# Fitting a helical minibinder to a DUF2007 domain

How can a small helical protein grip a surface that mixes greasy side chains, exposed backbone and charges of both signs? That is the problem at this site on a DUF2007 domain-containing protein from the FCB group of bacteria. Every structure here is a computed model, and every binding outcome is a prediction drawn from such models.

Target sequence: MQEDFVEASETTLVTVLNVNNPADIALAKSILDDAKIRHMVKGDRVLQDLYGMGQVEIQVFASDAERARGLLSDI

Starting binder, 87 residues: SNDEILKEALEEMDFLEESLEIVVKKIPDAEDILKDAIKEFKEARKEAEEYIEEDDDEEADDDIIDRAMDAINKLQTGLEDIIAALQ

A model of the two together, with the target as the first chain:
Amino acid sequence: MQEDFVEASETTLVTVLNVNNPADIALAKSILDDAKIRHMVKGDRVLQDLYGMGQVEIQVFASDAERARGLLSDI
Amino acid sequence: SNDEILKEALEEMDFLEESLEIVVKKIPDAEDILKDAIKEFKEARKEAEEYIEEDDDEEADDDIIDRAMDAINKLQTGLEDIIAALQ
Repeated sequence: MQEDFVEASETTLVTVLNVNNPADIALAKSILDDAKIRHMVKGDRVLQDLYGMGQVEIQVFASDAERARGLLSDI
Repeated sequence: SNDEILKEALEEMDFLEESLEIVVKKIPDAEDILKDAIKEFKEARKEAEEYIEEDDDEEADDDIIDRAMDAINKLQTGLEDIIAALQ
């Protein structure tokens, strides 16, 4: 049994893409913006990007996850 | 829950503030270039912090979350654009 039980709500953020380069991050953001899918890019630390490292997670609301993954499938 | 999402947004805001400080040290013009994005970011962070401090509203306002996510995305994009120009 999980300690933090979610009330079967779609108000959680889920990761739909892991990327590590700026071009793919920018493309994913543009695709999600065009589709009007709210998203948060987690782990986009400038220091890591400046030195070419760091895994970035692109998260969307759970209710948008299937659609977002479909739109981002070529990345 | 909305409360959990807002807390995650605040954590990302802390990382982003650190990133902004690094970029401004290396590229003094960046602060002026990003002036509007920084203003929106600071306003959204303050709003989110005030909401979390009260912790009485079980339903975090969707507008607060939207503003926090929007401000994060705008500042991230601005910083990424500046960094890309360096490379």

The binder docks through its first and third helices. Each mutant is made from the best design so far, the incumbent, and compared with it. All mutations are in the binder, and when several come together, their separate effects usually remain unknown.

## The target's exposed backbone

Is the mutant with p.Glu58Lys, p.Asn73Thr and p.Gln76Arg predicted to be the better binder? No, it is predicted to be worse. In the incumbent's third helix, Asn73 and Gln76 hydrogen-bond to the backbone of target His39 and Val41, while Glu58 has no steady partner. The mutant cannot be placed reliably, perhaps because threonine and arginine match that backbone less well than the amides do.

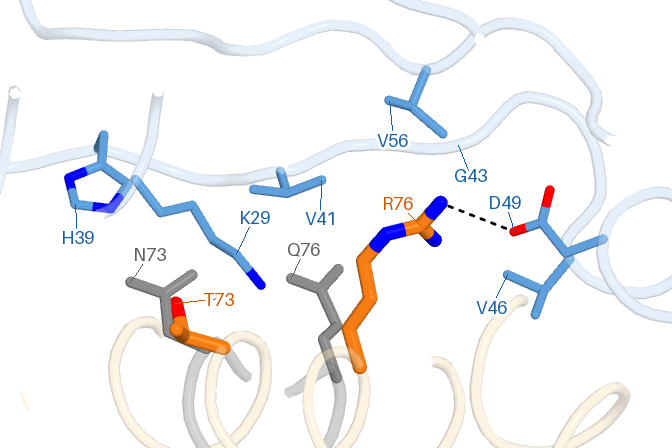
Binder mutations p.Gln76Arg and p.Asn73Thr near target Lys29, His39 and Val41, with old side chains gray, new ones orange and target residues blue. Here and below, any dashes link polar atoms that lie close in one sampled model; the text counts only contacts that most of the models share.

Are p.Glu12Phe, p.Glu18Pro and p.Glu80Leu bad news for binding? Yes, predicted binding suffers. Binder Glu12 normally hydrogen-bonds to the backbone of target Gly43, and binder Glu80 pairs with target Lys29. Hydrophobic replacements can do neither, and proline may disturb the first helix at position 18, which has no steady target contact. No trustworthy pose emerges.

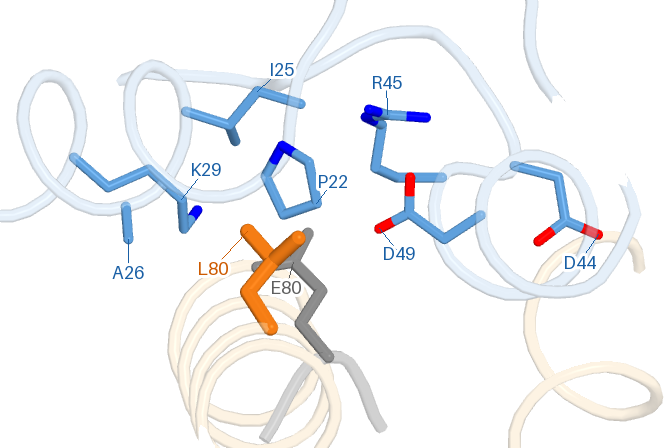
Binder mutation p.Glu80Leu with target Lys29, Asp44, Arg45 and Asp49.

## Around target Met40 and Lys29

Is the mutant with p.Ser19Gly and p.Ile72Leu predicted to improve on the incumbent? Yes, it is an improvement. Binder Gly19 only grazes target Val46, giving up serine's packing and backbone hydrogen bond. In the third helix, however, Leu72 settles against target Met40, which isoleucine hardly reaches. Better hydrophobic packing plausibly outweighs the loss, and both mutations carry forward.

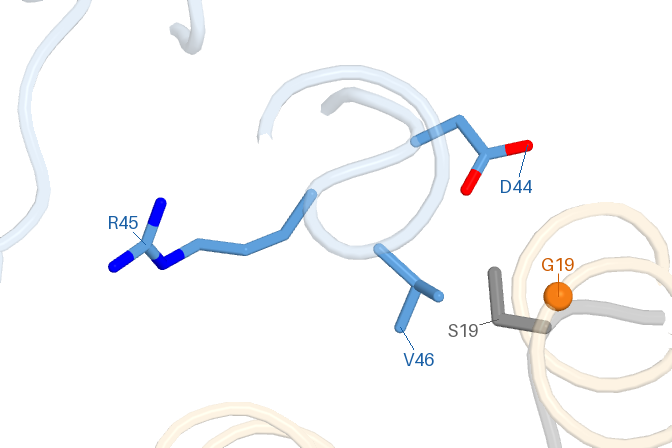
Binder mutation p.Ser19Gly beside target Asp44, Arg45 and Val46.

Would swapping the incumbent for the mutant with p.Lys26Leu, p.Ala37Arg and p.Thr77Pro improve our hit? Yes, the prediction improves, and all three stay. The mutated sites do little to explain it: binder Leu26 and Arg37 have no steady partners, and Pro77 loses threonine's hydrogen bond to target Lys29. Elsewhere, binder Asn73 takes up bonding to Lys29 and Glu12 pairs with target Arg45, although the salt bridge from binder Glu8 to target Lys42 disappears.

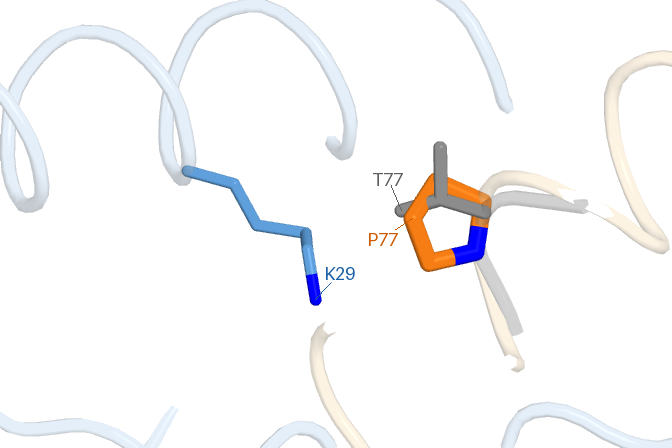
Binder mutation p.Thr77Pro next to target Lys29.

Do p.Met69Ser and p.Asn73Tyr make the better binder? No, the mutant is predicted to be far worse, and its placement is uncertain. In the incumbent, Met69 lies against target Arg38, His39 and Phe61, while Asn73 links target Lys29 and the His39 backbone. Serine probably leaves a gap, and tyrosine may be too bulky for asparagine's role.

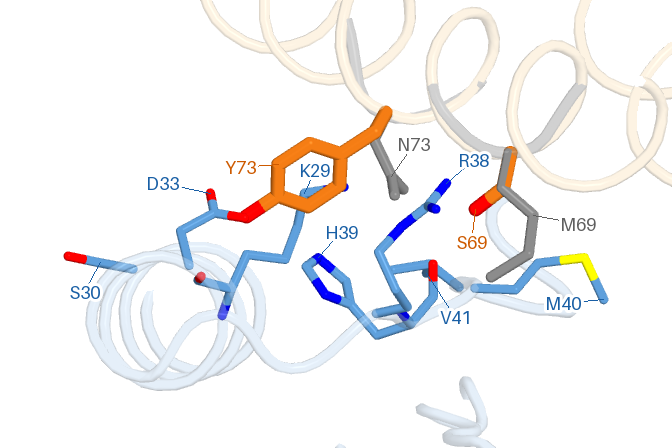
Binder mutations p.Asn73Tyr and p.Met69Ser, laid onto the earlier design's pose, near target Lys29, Arg38, His39 and Met40.

## The target's strand face and the interface margins

Do p.Asp61Phe and p.Leu86Met spell trouble for binding? No, predicted binding rises, and this mutant becomes the incumbent. The binder's new Phe61 brushes the target's own Phe61, where aspartate makes no steady contact, while Met86 loses a faint touch with target Leu50. Binder Ile65 now meets target Phe61, Met69 reaches target Leu13, and Asp62 pairs with target Arg38. The broader hydrophobic patch may compensate for hydrogen bonds lost by binder Asn73 and Gln76.

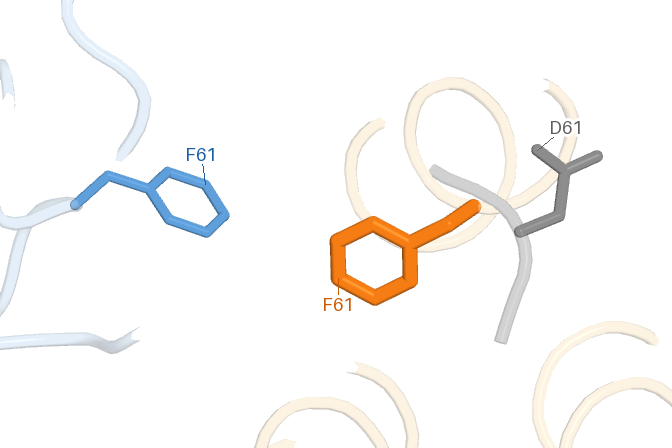
Binder mutation p.Asp61Phe beside the target's Phe61.

Should we expect p.Asn2Asp, p.Asp29Ser and p.Asp81Ala to improve on the incumbent? No, they are a large predicted step backward. Binder position 2 skims target Thr11 either way, and the other two positions have no steady partners. Binder Glu80 now lies near the like-charged target Asp49, and Ile83 trades target Leu47 for Val46. These shifts hardly explain so large a drop.

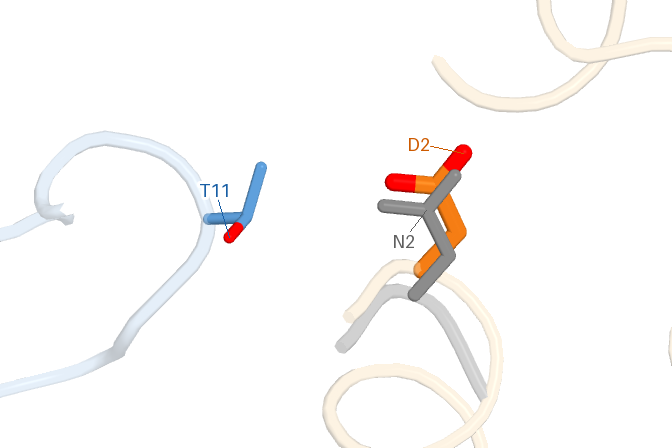
Binder mutation p.Asn2Asp near target Thr11.

Would adopting p.Ala9Ile and p.Met69Leu improve our hit? No, that is a predicted setback. Binder position 9 rests against target Met40 with either side chain. Leu69 keeps target Arg38 and Met40 but loses methionine's contacts with Leu13, His39 and Phe61, and binder Ile5 also leaves Leu13. Thinner coverage of the strands may be the cost, though either mutation could cause it.

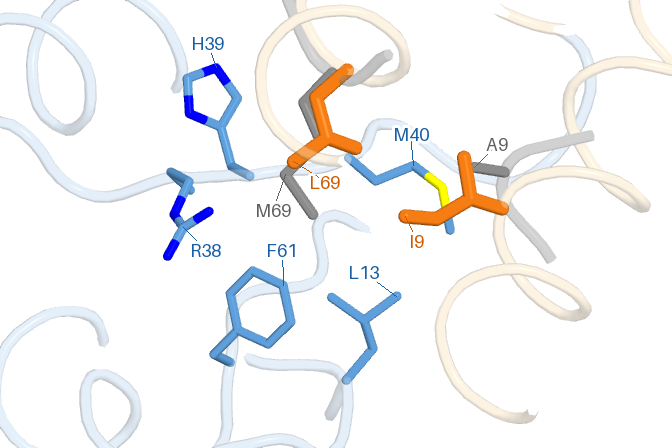
Binder mutations p.Met69Leu and p.Ala9Ile with target Leu13, Arg38, His39, Met40 and Phe61.

Is the mutant with p.Ala71Ser and p.Asp81Ala the better binder? No, it is predicted to be worse. Neither third-helix position holds a steady target contact, before or after. As in the earlier mutant with Ala81, binder Glu80 approaches target Asp49 and Ile83 leaves target Leu47. The repetition hints that binder Asp81 indirectly helps position this helix.

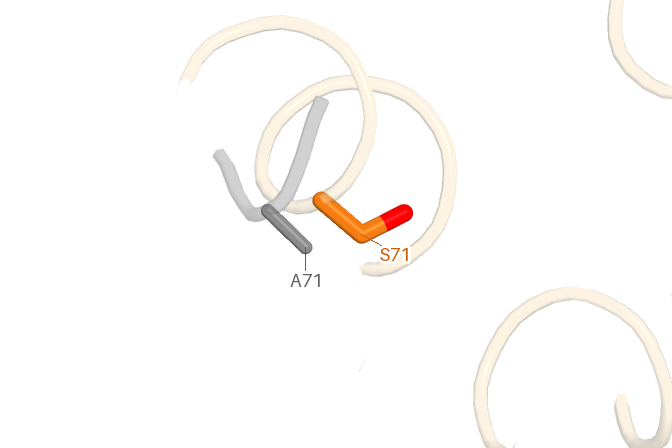
Binder mutation p.Ala71Ser, with no target residue close enough to draw.

## The charged patch and its neighbors

Are p.Ser1Leu and p.Gln76Asn bad news for binding? Yes, predicted binding suffers badly, and the model finds no dependable pose. Binder Ser1 has only a glancing contact with target Thr11, but Gln76 now leans on target Asp44 and hydrogen-bonds to its backbone. Asparagine offers the same amide on a shorter arm, so insufficient reach is a plausible cause.

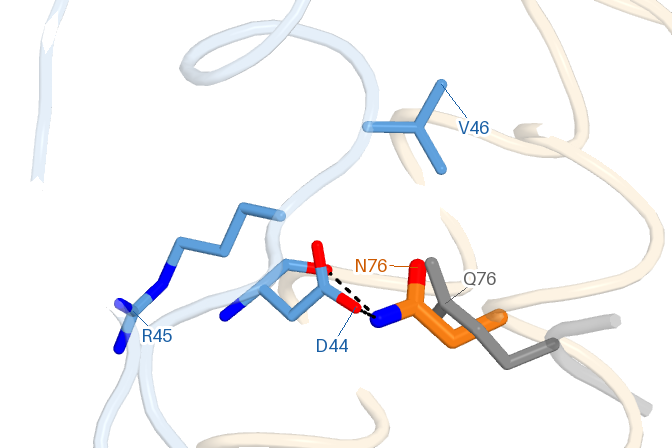
Binder mutation p.Gln76Asn near target Asp44, Arg45 and Val46.

Is the mutant with p.Met69Leu, p.Pro77Asp and p.Glu80Ala an advance on the incumbent? Yes, it is a predicted improvement, and all three carry forward. Binder Asp77 forms salt bridges with target Lys29 and Arg45 despite the nearby target Asp33, whereas proline only grazes Lys29. Binder Ala80 removes a negative charge from beside target Asp44. Leu69 again covers less than methionine, keeping target Met40 and Phe61. Since leucine also appears in a losing mutant, better charge matching is the likelier source of the gain.

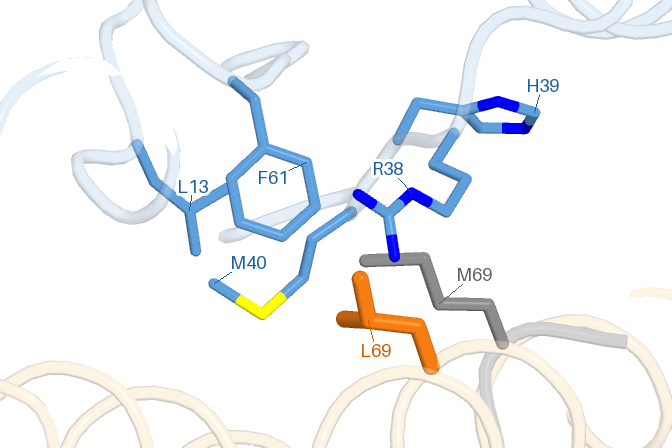
Binder mutation p.Met69Leu with target Leu13, Arg38, His39, Met40 and Phe61.

Would switching to p.Glu12Trp and p.Met86Val improve our hit? No, it is a major predicted setback. In the first helix, Trp12 still lies against target Met40 and Lys42, but it merely presses on Gly43, whose backbone glutamate hydrogen-bonds to. Binder Ile5 loses target Leu13, and Val86 loses methionine's light touch with target Leu50. With Phe12 also in a losing mutant, aromatic bulk seems a poor substitute for that hydrogen bond.

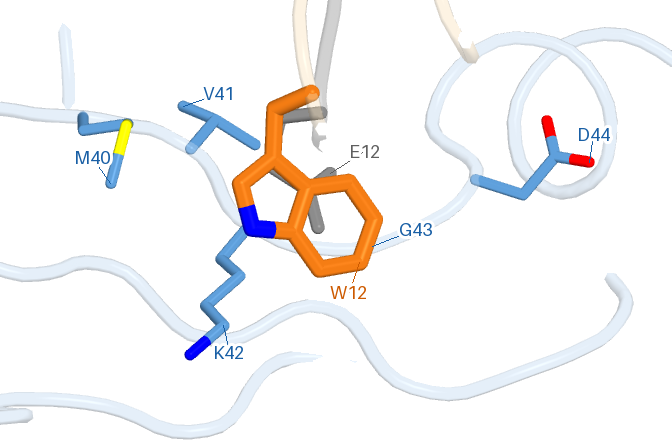
Binder mutation p.Glu12Trp against target Met40, Lys42 and Gly43.

Do p.Glu58Asp, p.Ala80Val and p.Ile83Thr give the better binder? No, the prediction is far worse, although several contacts look attractive. Binder Asp58 avoids glutamate's closeness to target Glu7, and Val80 presses on target Arg45 and Asp49, which alanine only skims. Binder Thr83 keeps target Leu50 and replaces packing against Asp49 with a hydrogen bond. Valine may crowd charged groups, or threonine may offer too little hydrophobic surface. Both also favor helices less than the residues they replace.

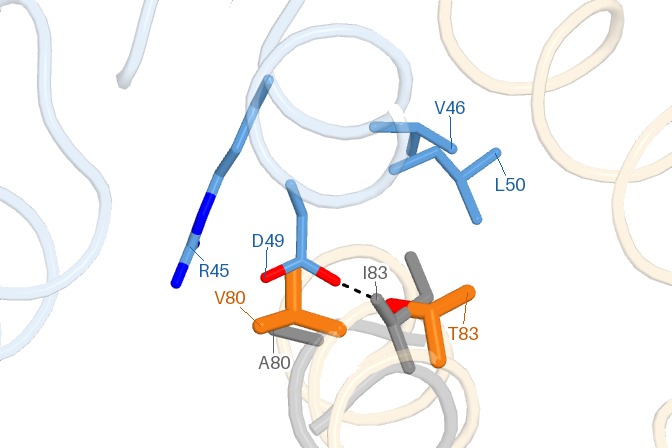
Binder mutations p.Ile83Thr and p.Ala80Val near target Arg45, Val46, Asp49 and Leu50.

## The two ends of the interface

Do p.Asp62Gln and p.Asp66Glu hurt binding? No, predicted binding is about the same, and the incumbent stays. Binder Glu66 preserves aspartate's packing and salt bridge with target Arg38, while Gln62 gives up what is now only a marginal contact with it. This flexible arginine apparently accepts an acid of either length.

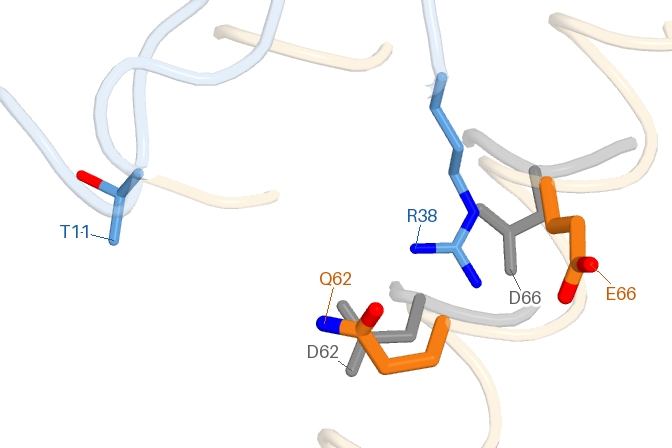
Binder mutations p.Asp66Glu and p.Asp62Gln with target Thr11 and Arg38.

Is the p.Ile5Thr mutant predicted to improve on the incumbent? Yes, it does, and it takes over, with the credit belonging to this lone mutation. Near the start of the binder's first helix, isoleucine lies against target Thr11, Thr12 and Leu13. Threonine keeps Leu13 and hydrogen-bonds to the Thr11 backbone, while binder Asn2 gains a hydrogen bond to Thr11 too. A methyl group paired with a hydroxyl seems to suit this boundary between greasy strand and polar loop.

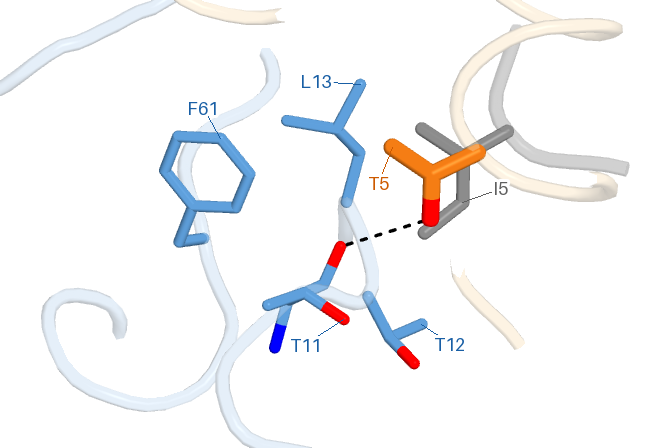
Binder mutation p.Ile5Thr with target Thr11, Thr12, Leu13 and Phe61.

Would taking on p.Leu79Ile, p.Ala80Lys and p.Ile83Val improve our hit? No, it is a large predicted setback. Binder Ile79 fits more closely against target Val46, and Lys80 gains a salt bridge with target Asp44. But Val83 gives up isoleucine's hold on target Asp49 and Leu50. Binder Leu26 also leaves Leu50, and binder Asn2 and Asn73 lose hydrogen bonds to target Thr11 and Lys29. The new contacts apparently cannot repay these losses.

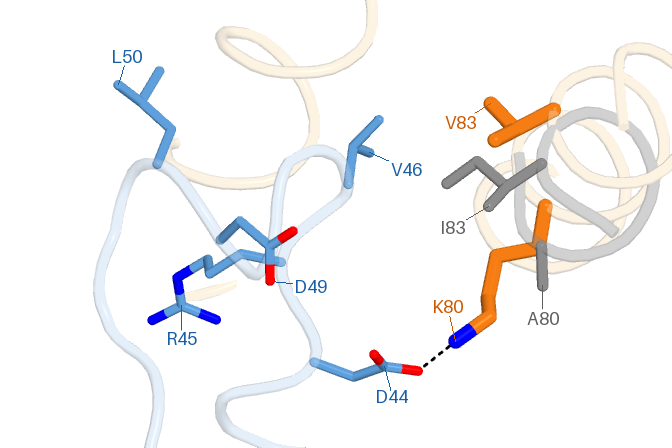
Binder mutations p.Ile83Val and p.Ala80Lys near target Asp44, Val46, Asp49 and Leu50.

## What this target wants

The best design overall is the incumbent that includes p.Ile5Thr. It has a confidently modeled interface and is predicted to bind far better than the start.

Final binder: SNDETLKEALEEMDFLEEGLEIVVKLIPDAEDILKDRIKEFKEARKEAEEYIEEDDDEEAFDDIIDRALDALNKLQDGLADIIAAMQ

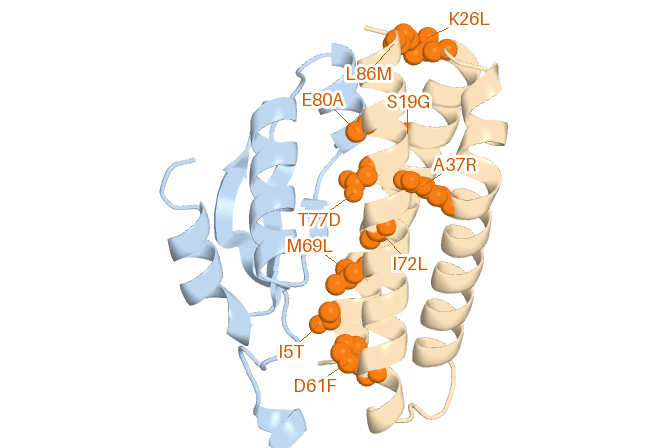
The whole final complex, with the target pale blue, the binder pale orange and side chains that differ from the start as orange spheres.

The predictions favor a hydrophobic center, with binder Ile65, Leu69 and Leu72 covering target Phe61 and Met40. At one end, binder Leu26 and Ile83 cover target Leu50. At the other, binder Phe61 rests against target Thr11.

They also favor polar side chains that reach the target's backbone: binder Thr5 to Thr11, Glu12 to Gly43, Asn73 to His39, Gln76 to Val41, and Gln87 to Asp49 and Leu50. Acids suit the basic sites, with binder Asp66 or Glu66 facing target Arg38, and binder Asp77 bridging target Lys29 and Arg45. Small, neutral alanine is favored at binder position 80, beside the target's mixed charges.

The predictions argue against aromatics at binder positions 12 and 73, serine at 69, arginine or asparagine at 76, smaller side chains at 83, and alanine at 81. Each warning comes from mutants with several mutations, so each remains an inference.